User: The target is a Maf-like protein with this sequence: MKIVICGSMYFAKEMLEAKKRLEEMGHFCFVPSDIQDCLKNPELSMDMEHCLRTNVQKECFDKIKESDAILVLNYKRNGVEGYVGGATLMEIGIAQCLDKKIFLLYPSPKIEDLRYSLEIQLAKPIILNGDLNLIK

The starting binder is a nanobody with this sequence: EVQLVESGGGLVQPGGSLRLSCAASGFEFSFYWMSWVRQAPGKGLEWVATINGRGSANDYVDSVKGRFTISRDNAKKSLYLQMNSLRAEDTAVYYCARIDEFFDIPAYRGQGTLVTVSS

Computed backbone of the complex, before any changes:
């Protein structure tokens, strides 16, 4: 499958690890084109003007259009199990609109921890519970 | 009109304690995740702690876990950082920050309050 790997920029290392594992299984994977910048200089991700100017989200939407599926890496972040950021939520919405498969690495977060958890659930993602081998 | 005003910084000996406060105005405080970030002399910004709008979830950078406690009082529109067992490496300007939910960044910061940990 052609798979776009999605998640918070804070999971850039995990995105590269997932890409490697999925490619060893015979999949084709894409990660955001700014992933090396996320690894080298996390301070730039604290600047709104920089984020607005360098945003690659439209490029990620175009890759989703060309893909079979997305994989959402929703690790624990800021005390929230199954964390999904607002940018990743939009990628889930685009994948849903385009009838792409949506894999979610862990269950959706609790509503009390992340208010748009219901919107994630409405996209009917396939929950992997940490097991990438379920992607066929 | 987003305003974040930090206070409570000062000079303290190693092993000491300090409580930082942040008064927020110009936005619906309870809707927003809030954070403390710090900048040591000559260094970049470092994330310290984050708390969600309800106060039901929080997290800390590993170097301060067990020593620092983030809290909020939504009725008073105030964010706090209790700092215990302070070390020289905690010396920094501390900023109160409102998190932008879309980019997940501490986009709006106050002017900061200086904490100096020195003998």

Where do they meet?

Model: The structures and binding outcomes here all come from computation, not measurement. Numbering runs sequentially along each chain, with no antibody scheme.

The binder's CDR3 lies against a largely hydrophobic patch formed by the target's Met46, Met48, Cys51 and Leu52. It also hydrogen-bonds to the target's backbone at Gly86 and Ala87 and forms salt bridges with Arg77 and Arg115. CDR1 and CDR2 meet the target around Asn78 to Val80 and Glu112 to Leu114.

User: The binder's Asn58 in CDR2 only grazes the target's Asn78 and Gly79, while Ile105 in CDR3 rests against Ser45, Met46, Met48 and Cys51. Does the nanobody bind better with N58T+I105F?

Model: No, it is predicted to bind far worse, with no reliable pose. A rigid phenyl ring may crowd the methionines, but the effects of the two mutations cannot be separated.

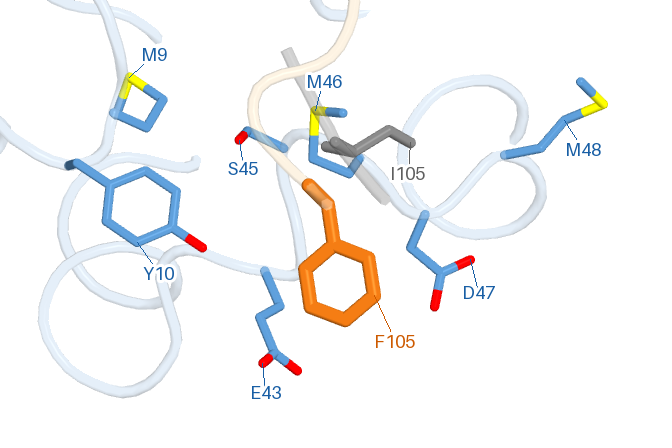
I105F, with the old side chain in gray, the new one in orange, and target residues including Ser45, Met46 and Met48 in blue. Here and below, any dashes link polar atoms that lie close in one sampled model; the text follows the consensus of the predictions, so the two can differ.

User: In CDR3, Phe103 touches the target's Met48, Cys51 and Leu52, and Pro106 touches Met46. Suppose F103V+P106L were introduced. What would happen to binding?

Model: It would probably weaken greatly. The model cannot place this candidate with confidence. Valine may cover too little of the hydrophobic patch, and losing proline may loosen the loop, though either could be responsible.

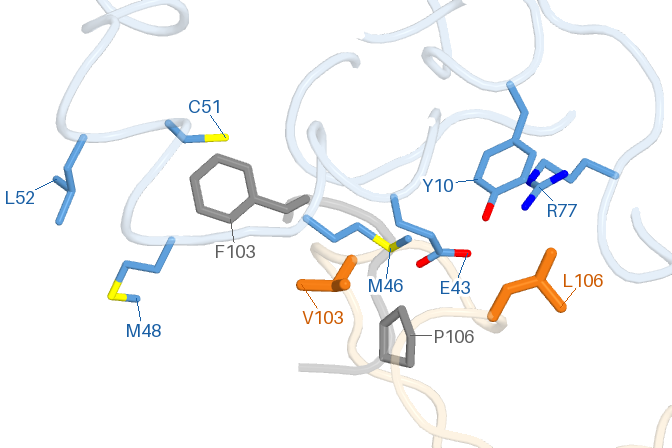
F103V+P106L near the target's Met46, Met48, Cys51 and Leu52.

User: Asp104 in CDR3 forms a salt bridge with the target's Arg77 and lies against Tyr10 and Tyr83, hydrogen-bonding to both, to Tyr10 through its own backbone. If D104E went in, would the complex be more or less stable?

Model: Less stable, by prediction, and the new contacts are uncertain. Glutamate keeps the charge but adds a methylene, which may put the carboxylate out of register in this particular design.

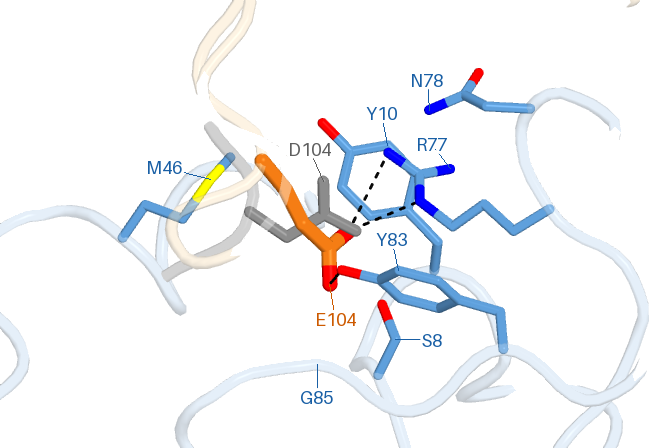
D104E among the target's Tyr10, Arg77 and Tyr83.

User: Trp33 in CDR1 sits against the target's Asn78, Val80, Tyr83 and Leu114. Does the nanobody bind better with W33Y?

Model: No, predicted binding is worse. No dependable pose emerges, but tyrosine may push its hydroxyl toward a partly nonpolar surface, where it would shed water without finding a hydrogen-bond partner.

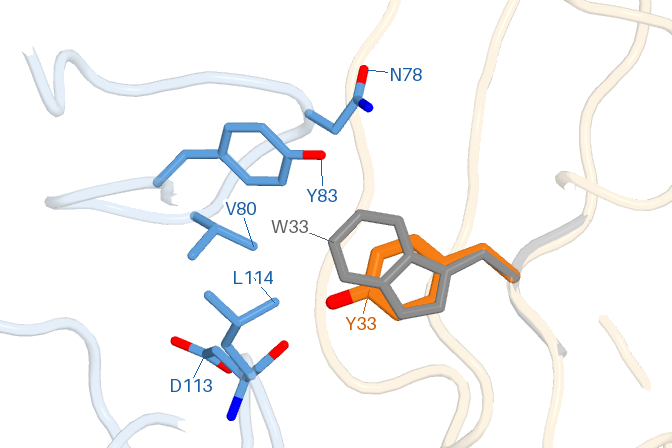
W33Y laid onto the earlier design's pose, beside the target's Asn78, Val80, Tyr83 and Leu114.

User: Suppose W33R+I105F were introduced, changing both that tryptophan and the isoleucine beside the target's Met46 and Met48. What would happen?

Model: Binding is expected to weaken sharply, and the arrangement is unresolved. Arginine would bring a charge close to the target's Val80 and Leu114. I105F appears in another poor pairing, which casts suspicion on it without isolating its effect.

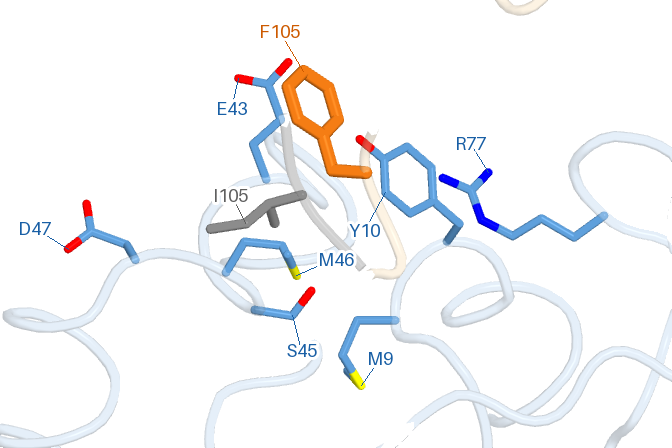
The I105F mutation of this pair, near the target's Tyr10, Ser45 and Met46.

User: Asp59 in CDR2 contacts the target's Asn78. If D59Q went in, would the complex be more or less stable?

Model: Far less stable in the prediction, with no trustworthy pose. Glutamine is longer and neutral, so size or charge may matter, but aspartate's modest contact does not explain so large a loss.

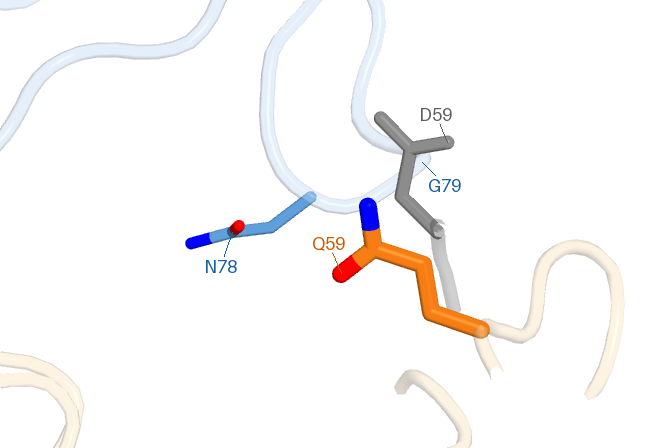
D59Q beside the target's Asn78 and Gly79.

User: Does the nanobody bind better with I105V, which shortens the side chain lying against the target's Ser45, Met46, Met48 and Cys51?

Model: No, it is computed to bind worse. Its contacts cannot be assigned, but valine has one carbon fewer and may leave a gap that isoleucine fills. The starting sequence remains the best design so far.

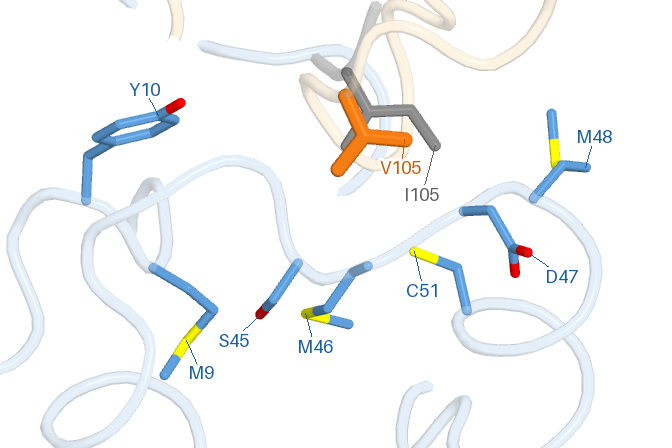
I105V with the target's Ser45, Met46, Met48 and Cys51.

User: Phe102 in CDR3 rests on the target's Gly86, Ala87 and Met90, with a hydrogen bond between its backbone and that of Ala87. Suppose F102Y were introduced. What would happen to binding?

Model: It would likely improve. In the model, Tyr102 keeps those neighbours, reaches the target's Gln57 and hydrogen-bonds to it. The hydroxyl probably gains a polar partner while the ring preserves the packing.

The backbone bond to Ala87 is no longer seen, and the binder's Trp33 and Ala57 lose touch with the target's Tyr83 and Gly79, respectively. Even so, this candidate becomes the best design so far, and F102Y is carried forward.

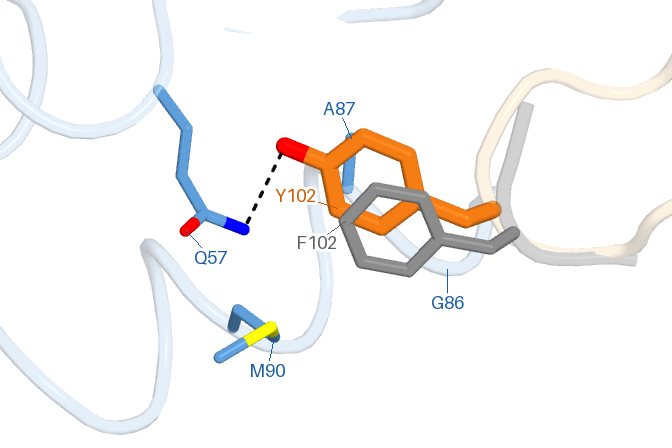
F102Y with the target's Gln57, Gly86, Ala87 and Met90.

User: In that design, the binder's Phe103 touches the target's Met48, Cys51, Leu52 and Asn55. If F103Y went in, would the complex be more or less stable?

Model: Much less stable, according to the prediction, which gives no credible pose. This ring faces mostly nonpolar side chains, so the same added hydroxyl may have neither room nor a suitable partner here.

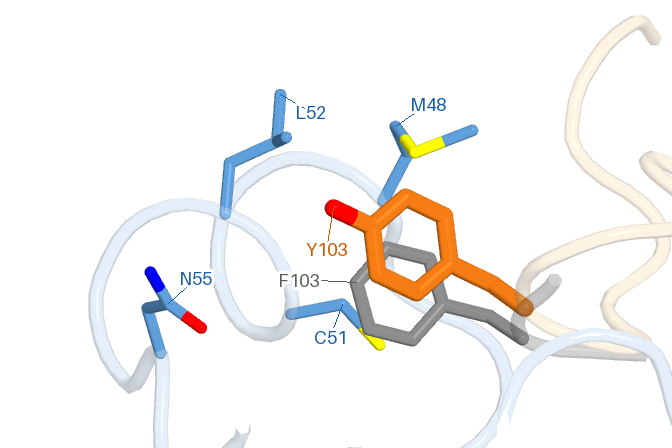
F103Y against the target's Met48, Cys51, Leu52 and Asn55.

User: Asp100 in CDR3 lies against the target's Met48. Does the nanobody bind better with D100K?

Model: No, predicted binding is far worse, and the placement is uncertain. The methionine contact alone does not account for that. A long, positive side chain replacing a short, negative one might disturb the shape of CDR3.

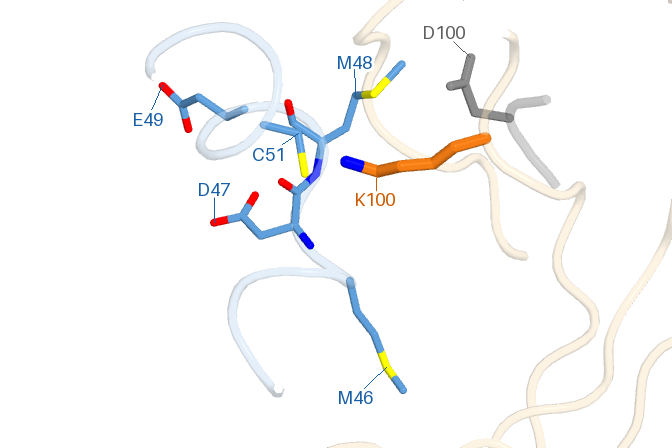
D100K superimposed on the earlier design's pose, near the target's Asp47, Met48 and Glu49.

User: The binder's Trp33 now touches the target's Asn78 and Val80, and Pro106 still meets Met46. Suppose W33T+P106F were introduced. What would happen?

Model: Modelled binding would weaken greatly, leaving no clear geometry. Threonine gives up an aromatic face, while phenylalanine adds bulk and removes proline's restraint on the backbone. Either or both could contribute.

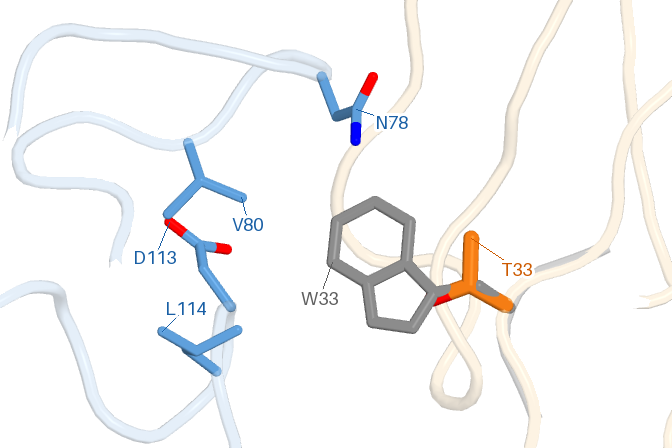
W33T laid onto the earlier design's pose, with the target's Asn78, Val80 and Leu114.

User: In CDR2, Ala57 contacts the target's Asp113, and Asp59 contacts Asn78. If A57H+D59T went in, would the complex be more or less stable?

Model: It is predicted to be far less stable, with no reliable contacts to inspect. Histidine may be too large for alanine's place. Losing Asp59 may also hurt, as D59Q suggests, but this pair cannot settle the cause.

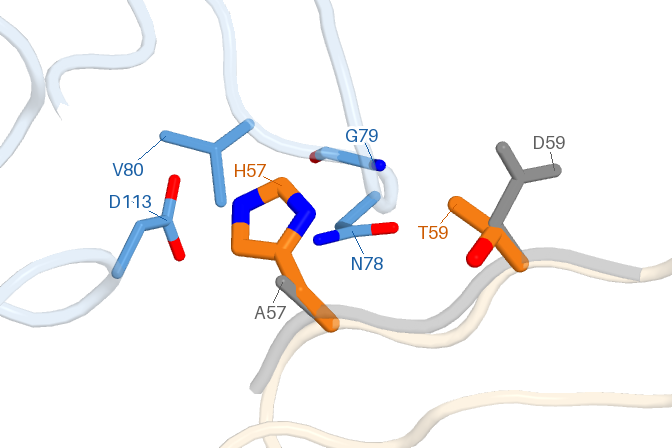
A57H+D59T superimposed on the earlier design's pose, near the target's Asn78, Gly79, Val80 and Asp113.

User: Ala107 in CDR3 sits against the target's Met48. Does the nanobody bind better with A107W?

Model: No, computed binding is far worse, and no convincing pose is found. The binder's Asp100, Phe103 and Ile105 already gather around that methionine, so there is probably little room for an indole in place of a methyl group.

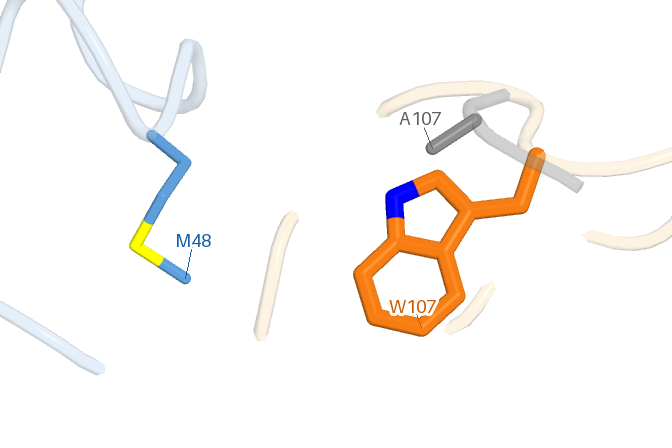
A107W beside the target's Met48.

User: The best design so far still carries only F102Y, with Trp33 against the target's Asn78 and Val80. Suppose W33F were introduced. What would happen to binding?

Model: It is predicted to improve greatly. Phe33 keeps those contacts and also reaches the target's Tyr83 and Leu114. Elsewhere, the binder's Phe31 gains contact with the target's Arg115 and Ala57 with Gly79 and Val80, while Asp104 loses a hydrogen bond to the target's Asn78.

A smaller, wholly nonpolar ring may let the neighbouring loops settle closer. That would fit the poorer result for tyrosine, with its hydroxyl, although W33Y is made in the starting sequence. W33F joins F102Y in the best design so far.

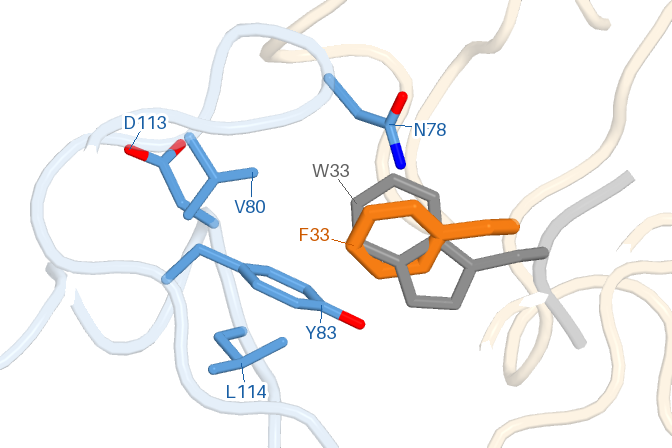
W33F among the target's Asn78, Val80, Tyr83 and Leu114.

User: Ser56 in CDR2 hydrogen-bonds to the target's Asp113 and the backbone of Glu112. The binder's Asp104 retains its salt bridge to Arg77 and hydrogen bonds to Tyr10 and Tyr83. If S56T+D104E went in, would the complex be more or less stable?

Model: More stable, by prediction, so both mutations are kept. Thr56 preserves serine's hydrogen bonds and adds packing against the target's Glu112. Glu104 preserves aspartate's interactions, adds a hydrogen bond to the target's Ser8, and presses against Ser8 and Tyr83. The binder's Asn58 also gains a backbone hydrogen bond to the backbone of the target's Asn78.

D104E alone is unfavorable in the starting design, so glutamate is not simply the better residue. The other mutations may make its extra reach useful, or S56T may outweigh a cost. Neither can take sole credit.

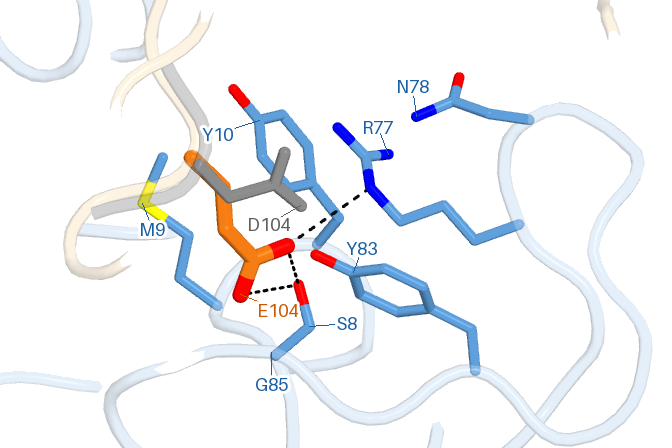
The D104E mutation of this pair, with the target's Ser8, Tyr10, Arg77 and Tyr83.

User: Which candidate ranks best overall?

Model: The one carrying W33F+S56T+F102Y+D104E, which has a confidently modelled interface and is predicted to bind far better than the start. Its sequence is: EVQLVESGGGLVQPGGSLRLSCAASGFEFSFYFMSWVRQAPGKGLEWVATINGRGTANDYVDSVKGRFTISRDNAKKSLYLQMNSLRAEDTAVYYCARIDEYFEIPAYRGQGTLVTVSS

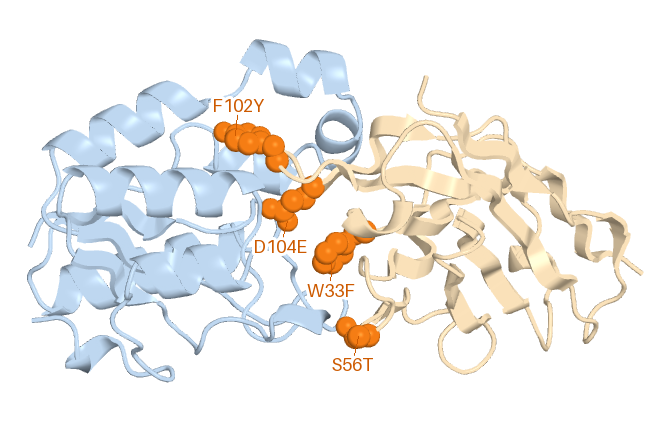
The whole final complex, with the target in pale blue, the binder in pale orange, and the side chains that differ from the start as orange spheres.

User: What does this target want from a binder?

Model: The predictions favor an interface carried by CDR3, with each aromatic matched to its surroundings. Tyrosine suits binder position 102, within reach of the target's Gln57. Phenylalanine suits 103, against the target's Met48, Cys51 and Leu52, and also position 33 in CDR1, against Val80, Tyr83 and Leu114. Around the target's methionines, the favored binder keeps Asp100, Ile105, Pro106 and a small Ala107.

For polar contacts, it has acids at 101 and 104 facing the target's Arg115 and Arg77, although no candidate varies Glu101. Glutamate at 104 is favored only alongside Thr56, Phe33 and Tyr102. In CDR2, it keeps Asp59 and a small hydroxyl-bearing residue at 56 for the target's Glu112 and Asp113.

The predictions argue against tyrosine at 33 or 103, valine at 105, lysine at 100, glutamine at 59 and tryptophan's bulk at 107. Phenylalanine at 105, nonaromatic residues at 33 or 103, and replacements of Ala57, Asn58 or Pro106 also look risky, though that evidence comes only from paired mutations.